User: A tyrosine on a strand of my target pairs its backbone with my 69-residue minibinder. The target is a C-type lectin domain-containing protein from Otophysi.

Target sequence: MYLFMTLFRLLLEGWKYFSSSLYYISTEKKSWSESRQDCRDRGADLLIINSIEEQEFINKEFGSTEAWIGLTDAVTEGIWKWMDGSVLTTEFWWTGEPNDYGGDEDCVITGFHNARFGSSTWADYPCHHSEFWICEKGVTEL

Starting binder: MLKVIIRIVKEKIGGKSYHLVRASNKDREIGSLFLPTKFKKEELIEIAEEMAEVAKEKGYDEVDIEIVQ

Predicted complex (target, then binder):
């Protein structure tokens, strides 16, 4: 019961809860690096997607909004890594993505505007672009 | 005068069912919470009553709760 009341207080502050994590989407746009720093200032980091269920939740709750997630290949071109250092294994790229459009573009958004169906809604964008972003932080399971 | 509507509905993600709790004000979603389906209706009522107390603590003048089957 205490955990529910804590989660409900956070819900009223704009967070969403799913499967042991809290999620926040920004109301402004920033570069990927600035977005990551905002998440860290909130005790979180940019979103890491671990499963199809998580991607489906994100699409359902945030799917109309293009938003930065915690995936980049900026360290080693062509090797996509999450913010925890793990290498990308389960992928949700929209058809034809990643395409490196606009040069050496090394950051990933979800909710790609051309992705009209299904769960695969990622696209690669230039990291310096200003986009909305999604933060995630882990919490104790209910 | 601030009003929040707390609506609890059944919802599915990836074939798994949840009790989705949404808080909104004037059709603007404030936040959401996906609860496991292990909670029975009596427990949801108790949770909803405590959510109303928290909302009043946070400064909402009026709280409406709707539990949808």
């Amino acid at each position: 019961m205490y955990l529910f009341m804590t989660l409900f207080r956070l819900l009223l502050e704009g967070w969403k809860y799913f499967s042991s994590s809290l999620y926040y989407i920004s109301t402004e746009k920033k570069s990927w690096s600035e977005s990551r720093q905002d998440c860290r200032d909130r005790g979180a980091d940019l979103l890491i997607i671990n499963s199809i269920e998580e991607q489906e939740f994100i699409n359902k709750e945030f799917g109309s909004t293009e938003a930065w997630i915690g995936l980049t290949d900026a360290v080693t071109e062509g090797i996509w890594k999450w913010m925890d250092g793990s290498v990308l294994t389960t992928e949700f790229w929209w058809t034809g993505e990643p395409n490196d459009y606009g040069g050496d573009e090394d950051c990933v958004i979800t909710g790609f505007h051309n992705a009209r169906f299904g769960s695969s809604t990622w696209a690669d964008y230039p990291c310096h672009h200003s986009e909305f972003w999604i933060c995630e932080k882990g919490v104790t399971e209910l | 005068m601030l009003k929040v509507i707390i609506r609890i509905v059944k919802e599915k993600i990836g074939g798994k069912s949840y009790h989705l709790v949404r808080a909104s004000n004037k059709d603007r979603e404030i936040g959401s919470l996906f609860l496991p389906t292990k909670f029975k209706k009596e427990e949801l009522i108790e949770i909803a009553e405590e959510m109303a107390e928290v909302a009043k603590e946070k400064g909402y003048d009026e709280v409406d709760i709707e539990i949808v089957q």

What surrounds that tyrosine?

Reply: That is target Tyr17, which pairs with the binder's third strand. Nearby, the target offers hydrophobic Phe8, Leu12, Phe18 and Phe57, and charged Lys16, Lys60 and Glu61. All structures here are computed, so every effect on binding is a prediction rather than a measurement.

User: Does replacing binder Glu11 with Gln and Gly14 with Lys leave affinity intact?

Reply: No, predicted affinity drops. Glu11's salt bridge to target Lys60 disappears, as does Gly14's backbone hydrogen bond to target Glu56, and the binder shifts. The starting design remains the incumbent, the best so far.

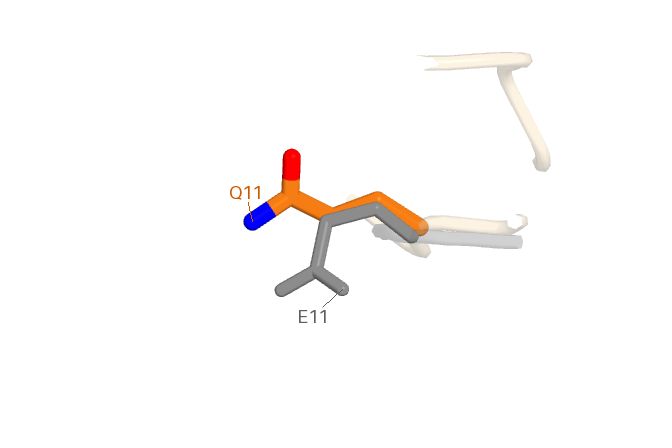
Glu11 to Gln, with the old binder overlaid on the new pose and no target residue near enough to draw; close-ups show old side chains gray, new ones orange and target residues blue. Here and below, any dashes link polar atoms that lie close in one sampled model; only those that persist from model to model count as bonds in the text.

User: Would the mutant with Arg7 to Lys and Ser32 to Ala outcompete the incumbent?

Reply: Yes, it is predicted to, and both replacements carry forward. Position 32 gives up a hydrogen bond to target Glu61 but keeps its backbone pairing, extends it to target Trp15 and rests against target Lys16. A small side chain may let the strands sit closer. Position 7 makes no lasting contact either way, though it could contribute indirectly.

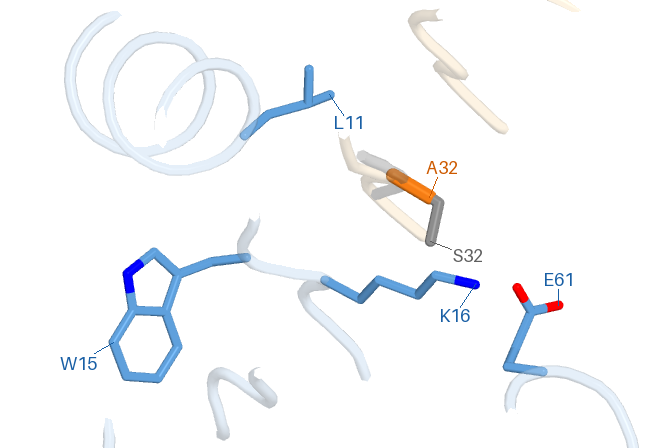
Ser32 to Ala, beside target Leu11, Trp15, Lys16 and Glu61.

User: Rate Arg22 to Pro with Glu46 to Gln for binding.

Reply: Very harmful, the prediction says. Arg22 forms a salt bridge with target Glu61 in the incumbent, while Glu46 lies off the interface. The mutant cannot be placed reliably, perhaps because proline, lacking a backbone NH, disrupts the binder's second strand.

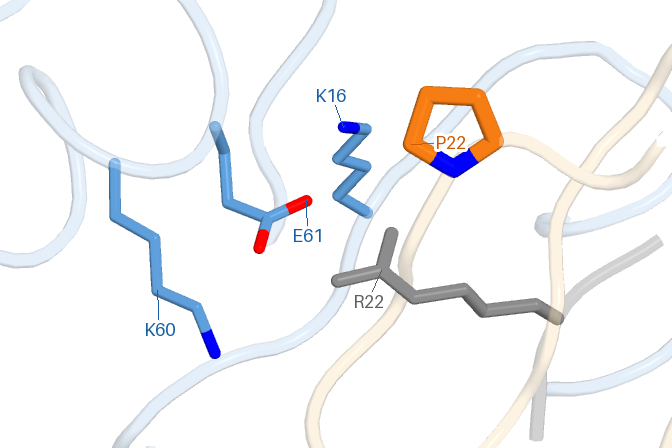
Arg22 to Pro, overlaid on the earlier pose, near target Lys16, Lys60 and Glu61.

User: Quick check on Ile13 to Ser with Glu50 to Trp: gain, loss or wash?

Reply: A large predicted loss. Ile13 only grazes target Lys60, and serine holds nothing; Trp50 lies against target Met5 as the glutamate does. The damage may come from a shift in pose, which separates binder Tyr18 from target Phe18 and breaks binder Arg22's salt bridge.

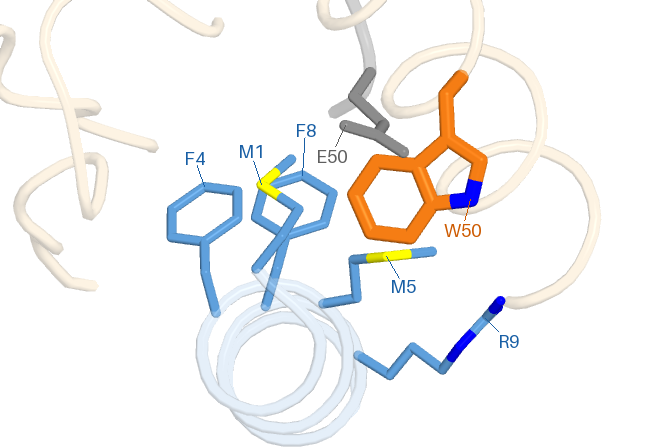
Glu50 to Trp, beside target Met1, Phe4, Met5, Phe8 and Arg9.

User: Would Arg22 to Glu with Ile30 to Gln bind any differently?

Reply: Yes, far more weakly in the model. Reversing the charge removes the salt bridge to target Glu61, and polar Gln30 abandons isoleucine's packing against target Leu12. Either could be responsible.

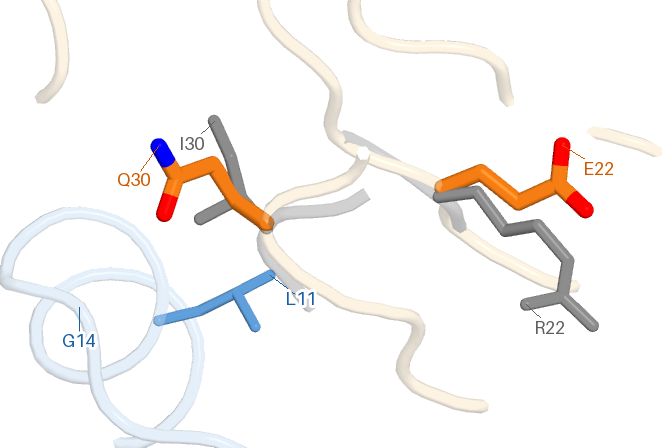
Arg22 to Glu and Ile30 to Gln, with the old binder overlaid on the new pose, near target Leu11 and Gly14.

User: What's Ile6 to Arg with Ile30 to Asn likely to do to binding?

Reply: It is expected to diminish it sharply. Position 6 loses target Phe8, and position 30 loses target Leu12, merely brushing target Gly14 and Lys16. Polar side chains probably suit this hydrophobic helix face poorly.

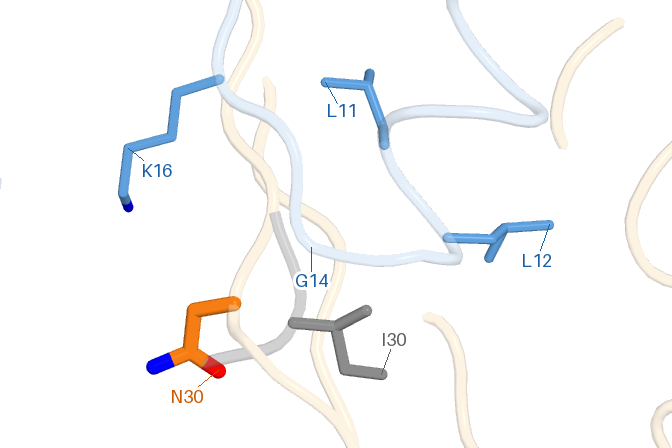
Ile30 to Asn, beside target Leu11, Leu12, Gly14 and Lys16.

User: Does affinity survive Ala32 to Ile with Phe34 to Tyr intact?

Reply: No, computed affinity falls. Tyr34 keeps the ring against target Phe18 and Phe57 and adds a hydrogen bond to target Glu61, but Ile32 loses the backbone bond to target Trp15. Branched isoleucine may crowd the paired strands.

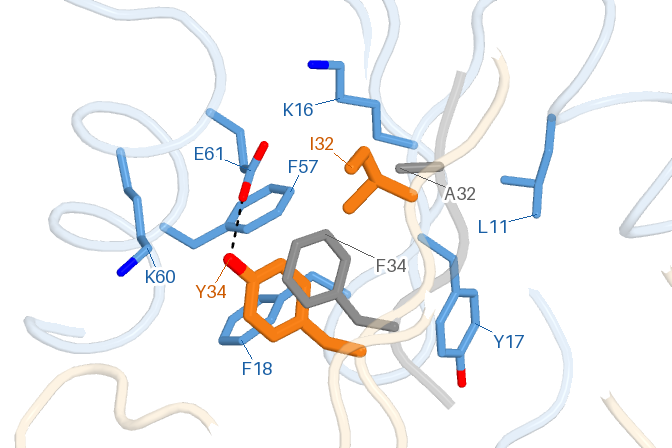
Ala32 to Ile and Phe34 to Tyr, with target Lys16, Tyr17, Phe18, Phe57 and Glu61.

User: Would the mutant with Gly31 to Lys and Met51 to Phe beat the incumbent?

Reply: No, it is predicted to lose badly. Where glycine only skims the surface, Lys31 pairs with target Tyr17 and bridges to target Glu61, but the binder moves and its Arg22 loses that glutamate. Phe51 keeps target Phe8 and trades target Phe4 for Leu11. Added bulk may force the move.

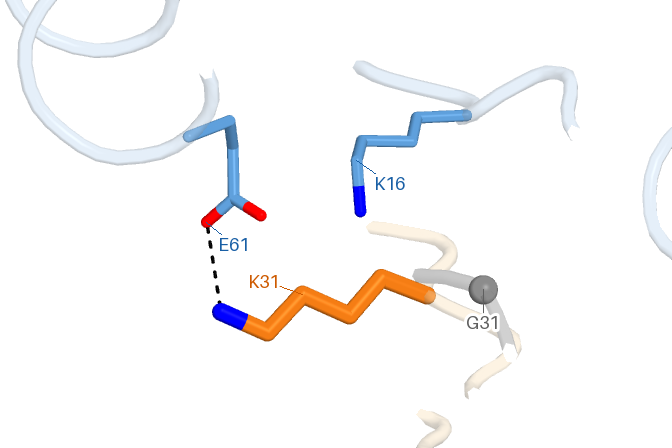
Gly31 to Lys, with the old binder overlaid on the new pose, near target Lys16 and Glu61.

User: How do you rate Val21 to Phe with Ala32 to Glu?

Reply: Strongly harmful, as modelled. Position 21 loses its contact with target Leu11. Glu32 gains a salt bridge to target Lys16 but sits near target Glu61, a probable repulsion, and binder Arg22's salt bridge disappears.

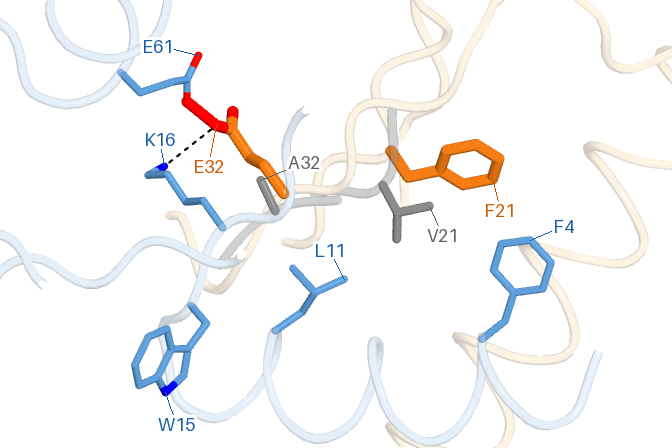
Val21 to Phe and Ala32 to Glu, with target Leu11, Trp15, Lys16 and Glu61.

User: Phe39 to Trp with Met51 to Ile: gain, loss or wash?

Reply: A predicted gain, making this mutant the incumbent. Phe39, in a loop, hardly reaches target Phe4, whereas the larger tryptophan meets target Met1 and Leu142. Ile51, on the binder's helix, keeps target Phe8 and exchanges target Phe4 for Leu12. Either replacement may improve the hydrophobic fit.

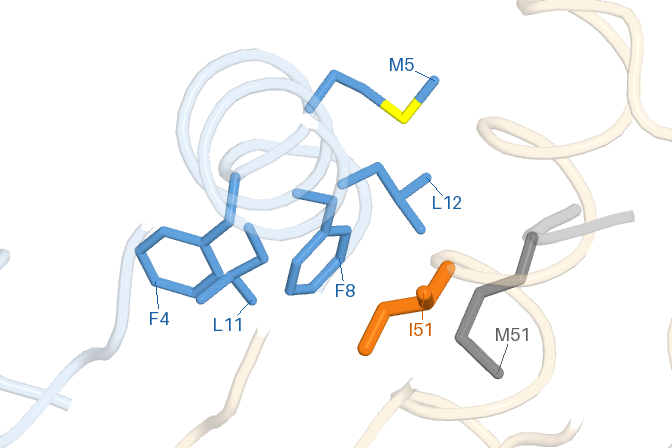
Met51 to Ile, facing target Phe4, Met5, Phe8, Leu11 and Leu12.

User: Would Ile13 to Leu with Lys58 to Tyr change how it binds?

Reply: Essentially no, by prediction, so the incumbent stays. Leu13 covers the same patch of target Phe18, Glu56, Phe57 and Lys60. Tyr58 swaps a salt bridge with target Glu13 for a hydrogen bond and packing, which may compensate.

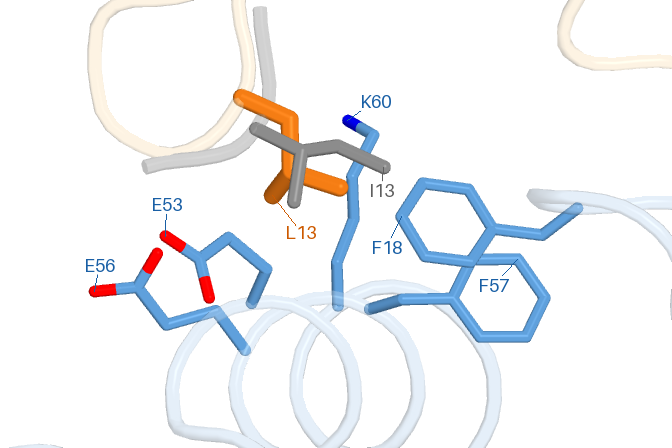
Ile13 to Leu, among target Phe18, Glu53, Glu56, Phe57 and Lys60.

User: What should Glu29 to Asp with Val63 to Ala do to binding?

Reply: Enhance it, according to the model, and both replacements are kept. Like the glutamate, Asp29 bridges to target Lys16 while lying near target Glu61, and position 63 stays off the interface. The contacts don't explain this improvement.

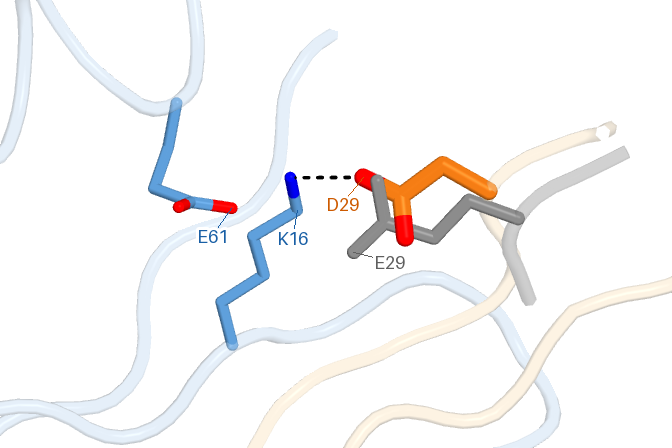
Glu29 to Asp, near target Lys16 and Glu61.

User: Does Gly31 to Glu with Ala32 to Phe preserve affinity?

Reply: No, predicted affinity drops steeply, and no dependable pose emerges. In the incumbent, Gly31 skims target Leu11 and Trp15, while Ala32 pairs with target Tyr17. There is probably too little room here for large side chains.

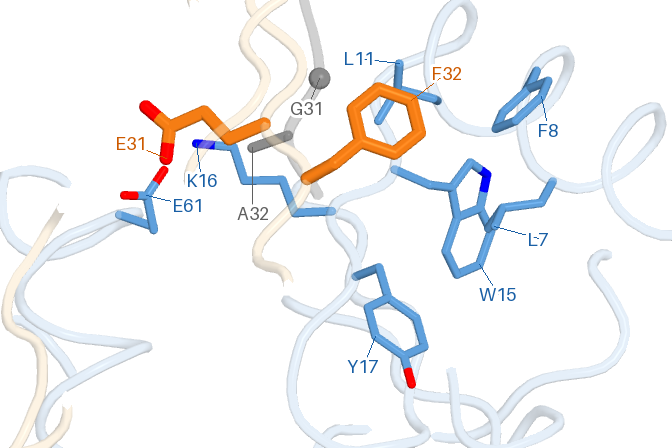
Gly31 to Glu and Ala32 to Phe, overlaid on the earlier pose, with target Leu11, Trp15, Lys16 and Tyr17.

User: Could the mutant with Pro36 to Leu and Ala55 to Tyr outcompete the incumbent?

Reply: No, it is expected to lose by a wide margin. Leu36 keeps target Leu142 and adds a backbone bond to it. Tyr55 still touches target Leu12, but binder Ile30 and Ile51 lose that residue, suggesting the big ring displaces them.

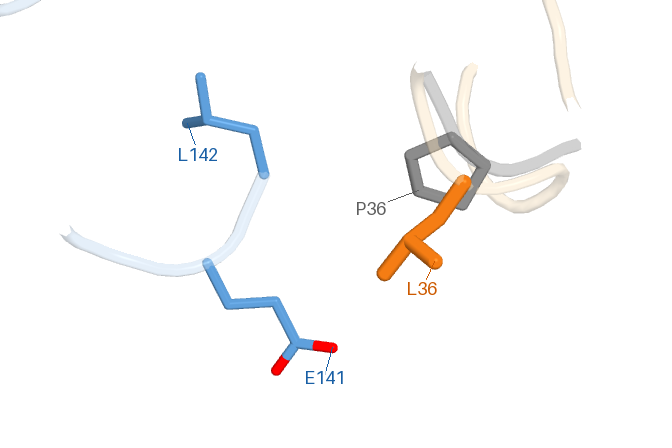
Pro36 to Leu, beside target Glu141 and Leu142.

User: Rate Gly31 to Asn with Ile51 to Trp.

Reply: Very harmful to predicted binding. Asn31 makes only glancing contacts, as glycine does. Trp51 retains target Phe8 and Leu11 but loses Leu12, and the binder shifts, breaking its Arg22 salt bridge. Crowding at either position is plausible.

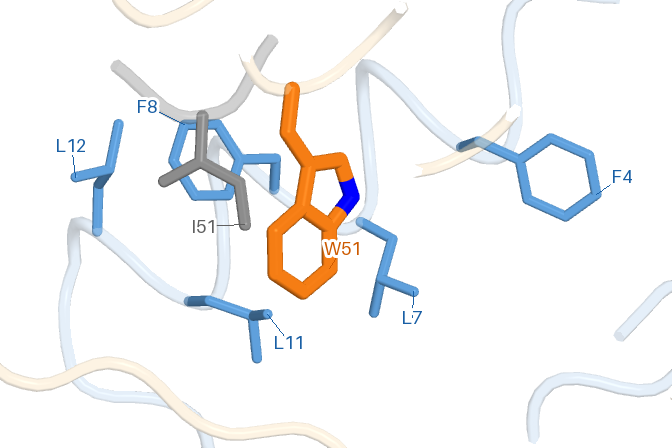
Ile51 to Trp, facing target Phe4, Leu7, Phe8, Leu11 and Leu12.

User: Gain, loss or wash for Glu11 to Asp with Ile51 to Leu?

Reply: A computed wash, leaving the incumbent in place. Asp11 preserves the salt bridge to target Lys60, and Leu51 covers target Phe8, Leu11 and Leu12 as isoleucine does. Conserving charge and approximate size seems sufficient.

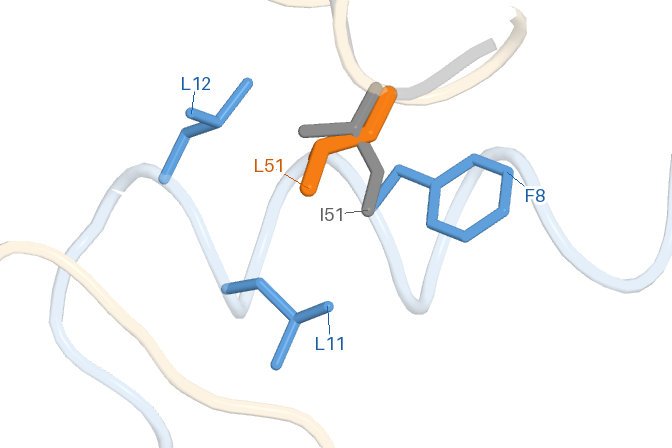
Ile51 to Leu, against target Phe8, Leu11 and Leu12.

User: Would Leu33 to His with Lys38 to Leu bind differently from the incumbent?

Reply: Yes, much more weakly, by prediction. Leu33 nestles against target Leu11 and Tyr17. Histidine keeps those contacts and hydrogen-bonds to the backbone of target Leu7 and Tyr17, yet burying a polar ring may cost more than that repays. Position 38 loses a faint touch on target Leu142, and binder Pro36 also lets go of it.

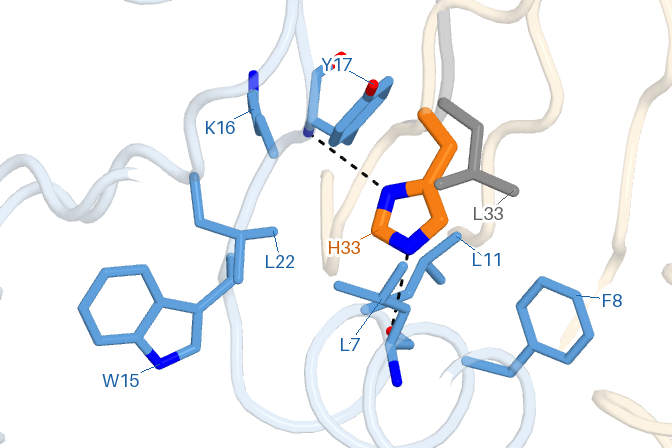
Leu33 to His, among target Leu7, Phe8, Leu11 and Tyr17.

User: What's Val9 to Lys with Lys58 to His likely to do?

Reply: Likely nothing to modelled binding, so neither is kept. Position 9 stays clear of the target. His58 still lies against target Leu12 and Glu13 without lysine's salt bridge, which appears dispensable.

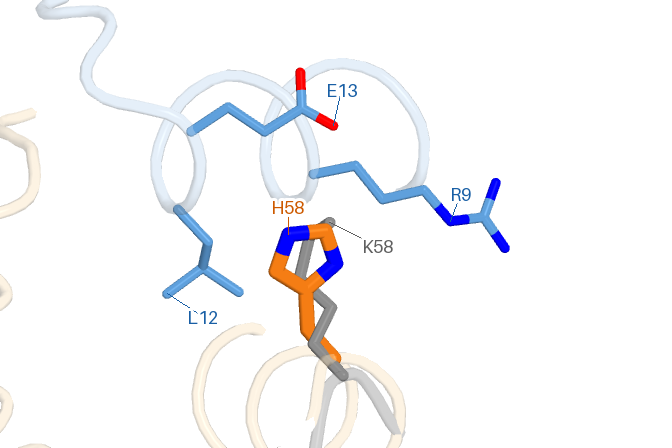
Lys58 to His, beside target Arg9, Leu12 and Glu13.

User: Which design is best overall?

Reply: The incumbent, carrying Arg7 to Lys, Glu29 to Asp, Ser32 to Ala, Phe39 to Trp, Met51 to Ile and Val63 to Ala. It is predicted to bind far better than the start, with a confidently modelled interface.

Final binder: MLKVIIKIVKEKIGGKSYHLVRASNKDRDIGALFLPTKWKKEELIEIAEEIAEVAKEKGYDEADIEIVQ

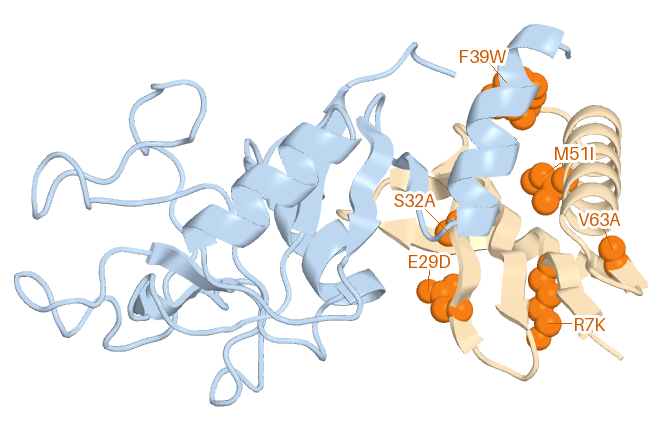
The final complex, with the target pale blue, the binder pale orange and side chains that differ from the start as orange spheres.

User: What does this target want from a binder?

Reply: The predictions favor a strand paired with target Tyr17, with small residues at binder positions 31 and 32 and hydrophobic ones at 30, 33 and 34. Against target Phe8, Leu11 and Leu12, they favor isoleucine or leucine at binder position 51, with compact Val54 and Ala55 alongside. Binder position 13 accepts either isoleucine or leucine against target Phe18 and Phe57, and binder Trp39 reaches target Leu142.

Around that core, the favored design sets binder Arg22 against target Glu61, and acids at binder positions 11 and 29 against target Lys60 and Lys16, respectively. Binder position 58 is tolerant.

In the binder, the predictions disfavor bulk at 31, 32 and 55, aromatics at 51, polar side chains at 13, 30 and 33, and losing Arg22. Because the replacements come in pairs, each of these single-position preferences is an inference.